# Tuning an antibody Fv against a helix-hairpin-helix domain

The binder covers a mostly helical surface on the helix-hairpin-helix DNA-binding motif class 1 domain-containing protein of Alteromonas lipolytica. Small alanines lie there among glutamines and charged side chains. Every structure and binding effect below is a model's best guess, and none has been measured.

Target sequence: MTLAMLGGFSQASADSLTMTDEVKQVASTEALLNINTASLEQLMALPGIGKSKAAAIIQYREAQGPFTSIDDLINVKGIGHKMLAKLTGAIEAR

Starting Fv: VH: QVQLQESGPGLVAPSQSLSITCTVSGFSEKVYIDNWVRQPPGKGLEWLGMIRGNGGTTYNSALKSRLSISKDNSKSQVFLKMNSLHTDDTARYYCARQPSPTMDYWGQGTTVTVSS VL: DIVLTQSPASLSASVGETVTITCRASGNVGSRLAWYQQKQGKSPQLLVYYIDLLGDGVPSRFSGSGSGTQYSLKINSLQPDDFGSYYCQHFLGVYTFGGGTKLEIK

Residues are numbered sequentially along each chain, not by an antibody scheme. At the start, the heavy chain meets the target's Gln59, Tyr60 and Glu62 through Gln64, while the light chain reaches Leu40, Lys51, Ala55 and Glu62. Each mutant is compared with the baseline, the best design up to that point.

## CDR-H1 and CDR-H3

The first mutant, heavy-chain p.Val31Leu, gives a predicted loss. Val31 rests against the target's Tyr60 and Gln64, whereas the leucine mutant cannot be placed reliably. The longer side chain may not fit there.

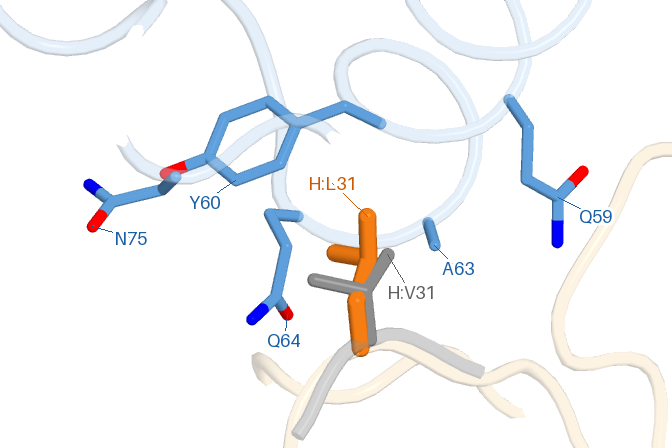
Heavy-chain p.Val31Leu near the target's Tyr60 and Gln64, with the old side chain gray, the new one orange and target residues blue. These views use one predicted model apiece and draw its polar contacts as dashes; a bond that most other predictions lack is treated as absent in the text.

With heavy-chain p.Thr102Asp, predicted binding is stronger. Threonine has no lasting partner, but aspartate forms a salt bridge with Lys77 in a target loop, and neighboring heavy-chain Pro101 settles against the target's Ala56. This mutant becomes the baseline.

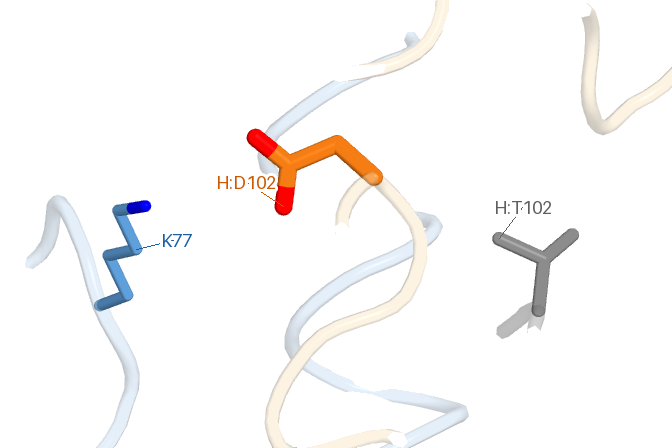
Heavy-chain p.Thr102Asp and the target's Lys77.

Heavy-chain p.Asp102Ser brings a predicted loss. Serine gives up the Lys77 salt bridge, and Pro101 leaves the target's Ala56 and Gln59. New packing by heavy-chain Val31 on Gln59 and light-chain Tyr50 on Lys51 does not compensate, suggesting that the charge matters. Asp102 stays.

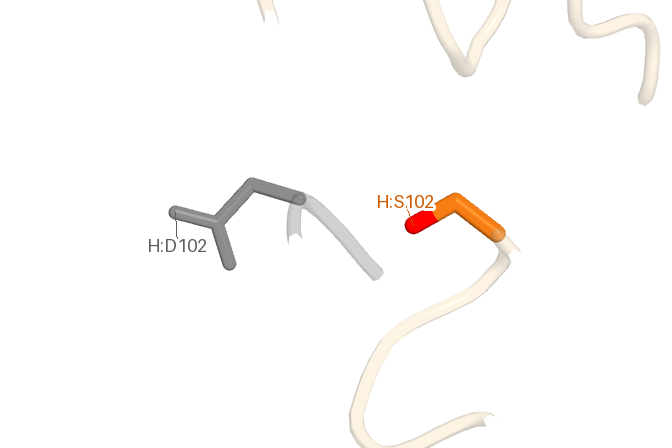
Heavy-chain p.Asp102Ser, with no target residue close enough to draw.

## CDR-L2 and the neighboring CDR-H3

Predicted binding is much weaker with light-chain p.Tyr50Arg. The tyrosine lies against the target's Leu40 and Ala55, and its backbone hydrogen-bonds to Lys51. With arginine, no dependable pose emerges. A flexible cation probably suits neither the nonpolar patch nor the nearby lysine.

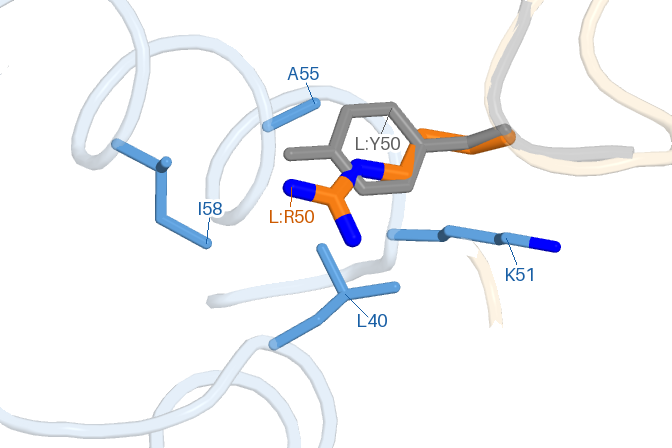
Light-chain p.Tyr50Arg beside the target's Leu40, Lys51 and Ala55.

Heavy-chain p.Ser100Asp leaves predicted binding essentially unchanged. Serine only grazes the target's Gln59 and Lys77. Aspartate leans on Lys77 without forming a salt bridge, perhaps because Asp102 already serves that lysine. The baseline keeps serine.

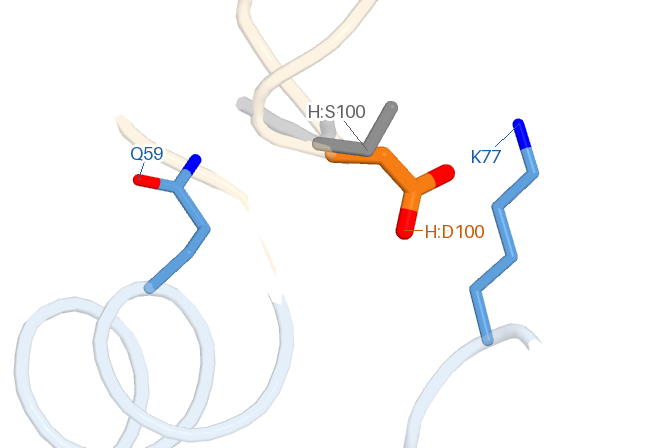
Heavy-chain p.Ser100Asp with the target's Gln59 and Lys77.

For light-chain p.Leu53Phe, the result is a predicted loss. Leucine sits against the target's Lys51, presumably along its hydrocarbon stem, while the mutant's placement is uncertain. The ring is also nonpolar, so its size or shape is the likelier problem.

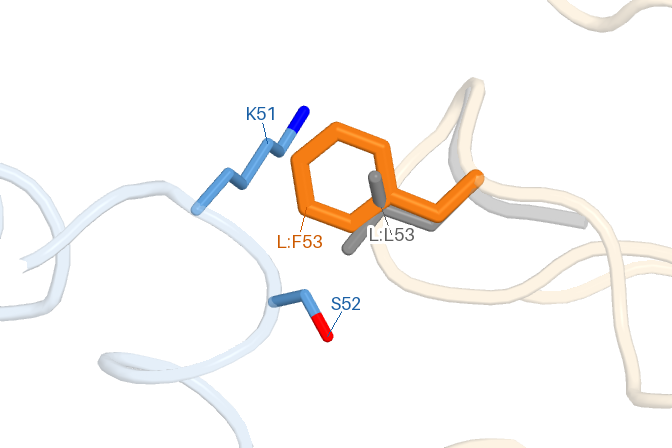
Light-chain p.Leu53Phe near the target's Lys51 and Ser52.

## CDR-H2 at Glu62, Ala63 and Gln64

Heavy-chain p.Gly53Leu is neutral for predicted binding. In the baseline, glycine hardly reaches the target's Ala63 and Gln64. Leucine packs on both and makes a backbone-to-backbone hydrogen bond with Ala63, but heavy-chain Asn54 loses its own Ala63 bond and Gln64 contact. The changes seem to cancel, and glycine stays.

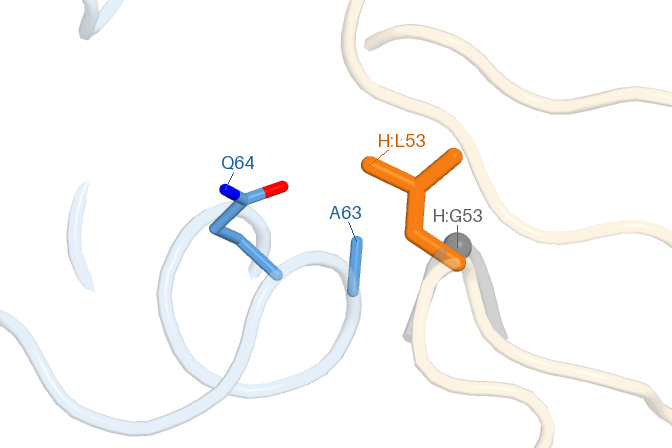
Heavy-chain p.Gly53Leu beside the target's Ala63 and Gln64.

Predicted binding also holds steady with heavy-chain p.Arg52Phe. Phenylalanine preserves packing on the target's Glu62 and Ala63 but cannot make arginine's hydrogen bond to the Glu62 backbone. The pose shifts, and light-chain Arg32 is no longer near the target's like-charged Arg61, which may offset the missing bond. The swap is not kept.

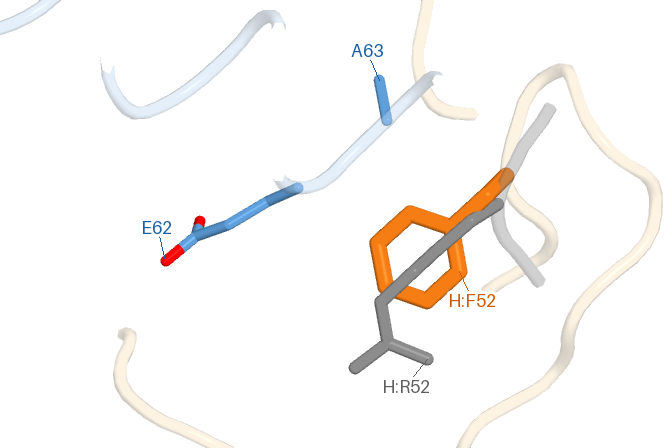
Heavy-chain p.Arg52Phe with the target's Glu62 and Ala63.

## The target's Lys51 to Gln59 stretch and Lys77

Light-chain p.Leu53Asn produces a large predicted loss. Leucine's packing on the target's Lys51 gives way to a complex that cannot be modelled with confidence. Taken with the phenylalanine mutant, this suggests a need for a nonpolar side chain of moderate size.

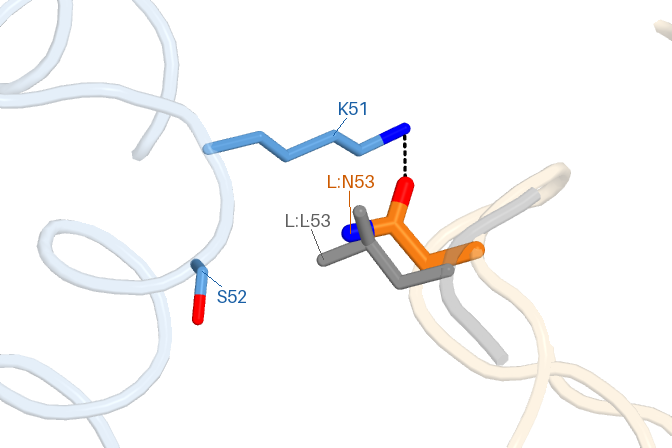
Light-chain p.Leu53Asn near the target's Lys51 and Ser52.

With light-chain p.Tyr50His, predicted binding is weaker. Histidine retains the backbone bond to the target's Lys51 and the Ala55 contact but misses Leu40. Heavy-chain Asn54 also loses its bond to Ala63, though the Arg32–Arg61 charge encounter disappears too. Tyrosine's larger ring appears to span this patch better.

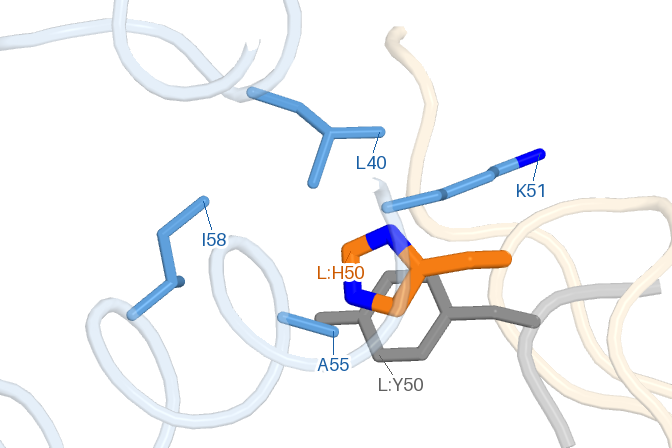
Light-chain p.Tyr50His beside the target's Leu40, Lys51 and Ala55.

A large predicted loss follows heavy-chain p.Pro101Arg. Proline nestles against Ala55, Ala56 and Gln59 on the target helix, and the arginine mutant finds no reliable pose. A long, charged side chain plausibly crowds this close fit, and the loop may miss proline's rigidity.

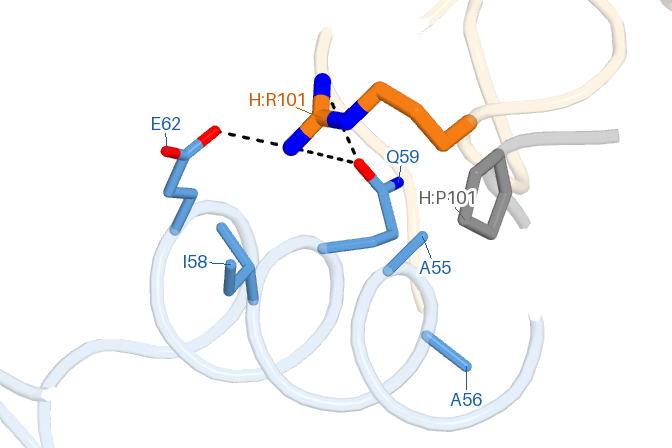
Heavy-chain p.Pro101Arg against the target's Ala55, Ala56 and Gln59.

Light-chain p.Asp52Arg makes predicted binding far weaker. Aspartate forms a salt bridge with the target's Lys51, and reversing its charge leaves the binder's position unresolved. Repulsion in place of attraction is the simplest reading.

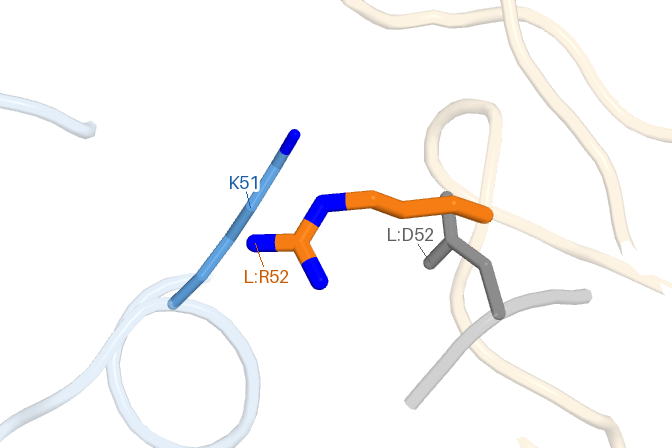
Light-chain p.Asp52Arg and the target's Lys51.

Heavy-chain p.Asp102Leu comes out as a predicted loss. Leucine finds no stable contact to replace the Lys77 salt bridge, and Pro101 lets go of the target's Ala55 and Ala56. Threonine, serine and leucine all trail aspartate, which points to charge as the useful feature.

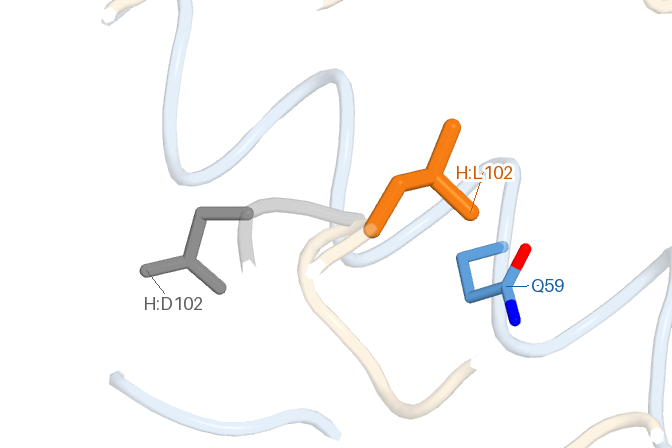
Heavy-chain p.Asp102Leu with the target's Gln59.

## Around Gln59 and Ala63, and the light-chain flank

Predicted binding weakens with heavy-chain p.Ile33Val. Both side chains touch the target's Ala63, but with valine the backbone bond from heavy-chain Asn54 to Ala63 disappears, as does the Arg32–Arg61 charge encounter. Isoleucine's extra carbon may help seat the adjacent loop.

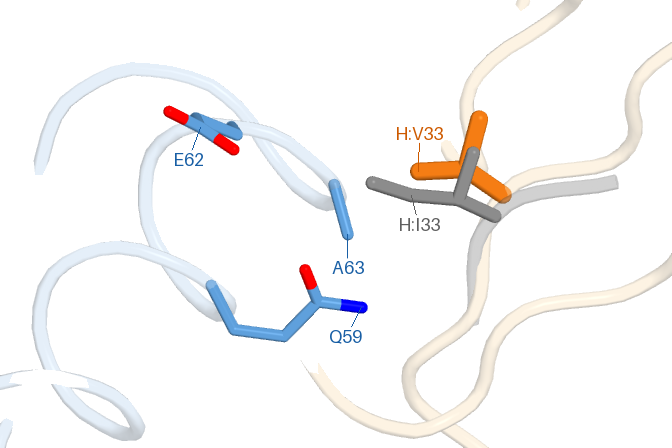
Heavy-chain p.Ile33Val near the target's Gln59, Glu62 and Ala63.

Light-chain p.Gly30Asp, in CDR-L1, yields a predicted gain. Neither residue holds a consistent contact with the target, so the contacts do not explain the result. The swap joins Asp102 in the baseline.

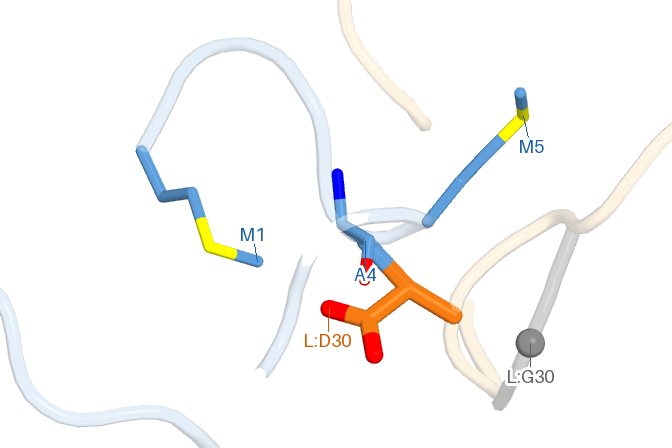
Light-chain p.Gly30Asp with the target's Met1, Ala4 and Met5.

The framework swap light-chain p.Tyr49Lys gives a predicted loss. Tyrosine only brushes the target's Ser52 and Ala55, and lysine makes no lasting contact. However, heavy-chain Asp102 loses its Lys77 salt bridge and light-chain Leu53 comes off Lys51, so the tyrosine may support the loops around it.

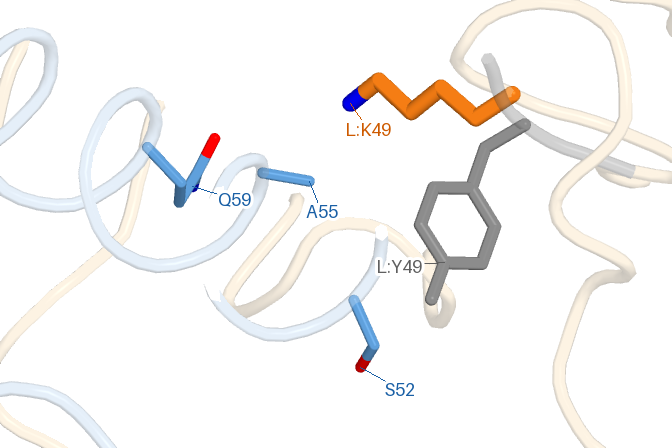
Light-chain p.Tyr49Lys near the target's Ser52, Ala55 and Gln59.

With heavy-chain p.Pro99Leu, predicted binding is much weaker. Proline and leucine alike only skim the target's Gln59, so direct contacts offer no explanation. Proline may instead be holding CDR-H3 in shape.

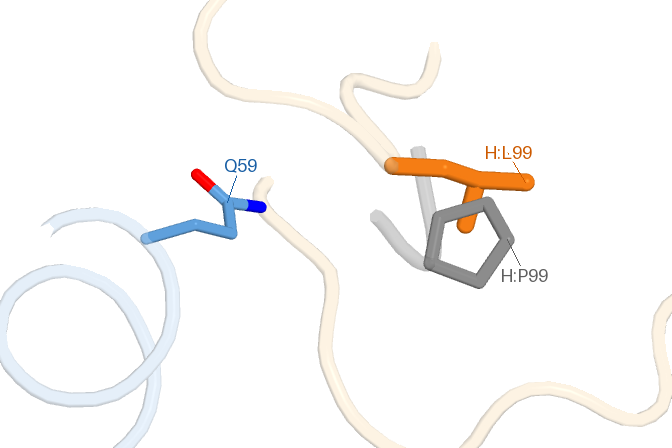
Heavy-chain p.Pro99Leu and the target's Gln59.

Heavy-chain p.Gly53Thr gives a large predicted gain. Where glycine makes only glancing contact, threonine forms a backbone-to-backbone hydrogen bond with the target's Ala63, and heavy-chain Gln98 gains packing on Gln59. Leucine makes that same bond with no net benefit, so threonine's advantage may be that it leaves Asn54's contacts intact. The swap is kept.

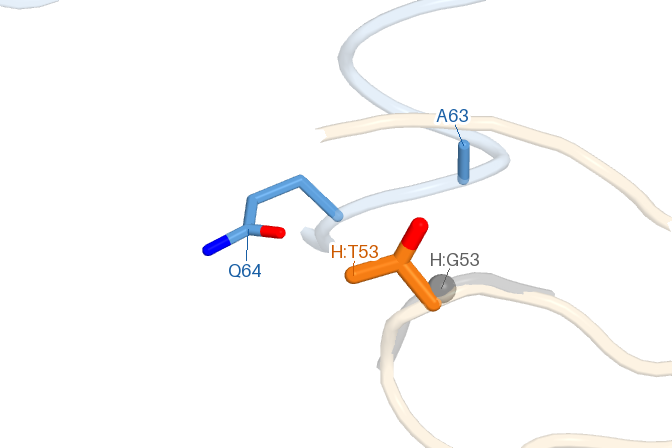
Heavy-chain p.Gly53Thr beside the target's Ala63 and Gln64.

## The resulting Fv

The best design carries heavy-chain p.Gly53Thr and p.Thr102Asp with light-chain p.Gly30Asp. Its predicted binding is much stronger than that of the starting Fv, and its interface is modelled with confidence.

Final Fv: VH: QVQLQESGPGLVAPSQSLSITCTVSGFSEKVYIDNWVRQPPGKGLEWLGMIRTNGGTTYNSALKSRLSISKDNSKSQVFLKMNSLHTDDTARYYCARQPSPDMDYWGQGTTVTVSS VL: DIVLTQSPASLSASVGETVTITCRASGNVDSRLAWYQQKQGKSPQLLVYYIDLLGDGVPSRFSGSGSGTQYSLKINSLQPDDFGSYYCQHFLGVYTFGGGTKLEIK

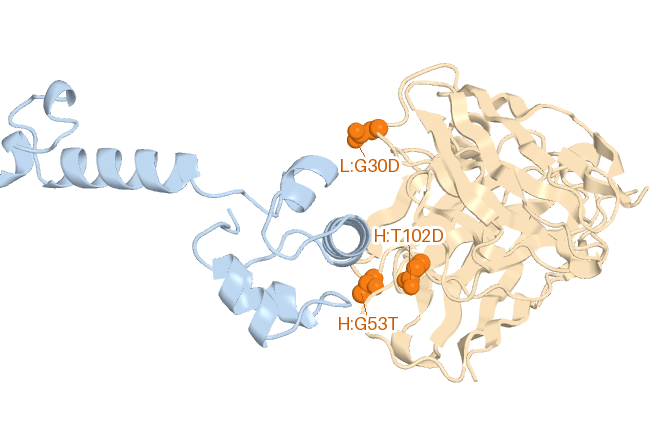
The whole final complex, with the target pale blue, the binder pale orange and side chains that differ from the start shown as orange spheres.

## What this target wants from a binder

The predictions favor acidic partners for the target's lysines: light-chain Asp52 for Lys51 and heavy-chain Asp102 for Lys77. An additional acid at heavy-chain position 100 adds nothing. Light-chain Arg32 pairs with the target's Glu62, though it is never varied. Light-chain Asp30 is favored for unclear reasons, despite ending up near the target's like-charged Glu41.

Along the helix, the preference is for closely fitted packing. Light-chain Tyr50 supplies a large ring for Leu40 and Ala55, light-chain Leu53 a medium aliphatic group for Lys51 and Ser52, and heavy-chain Pro101 a compact ring for Ala55, Ala56 and Gln59.

At the helix's far end, the predictions favor heavy-chain Val31 against Tyr60 and Gln64, Ile33 against Gln59 and Ala63, and a small side chain such as threonine at position 53, which lets both it and Asn54 bond to the Ala63 backbone. Heavy-chain position 52 accepts arginine or phenylalanine.

The predictions argue against positive charge at light-chain positions 49, 50 and 52 or heavy-chain position 101, and against resizing the well-fitted nonpolar residues. They also favor keeping heavy-chain Pro99 and light-chain Tyr49, which seem to matter despite scarcely reaching the target.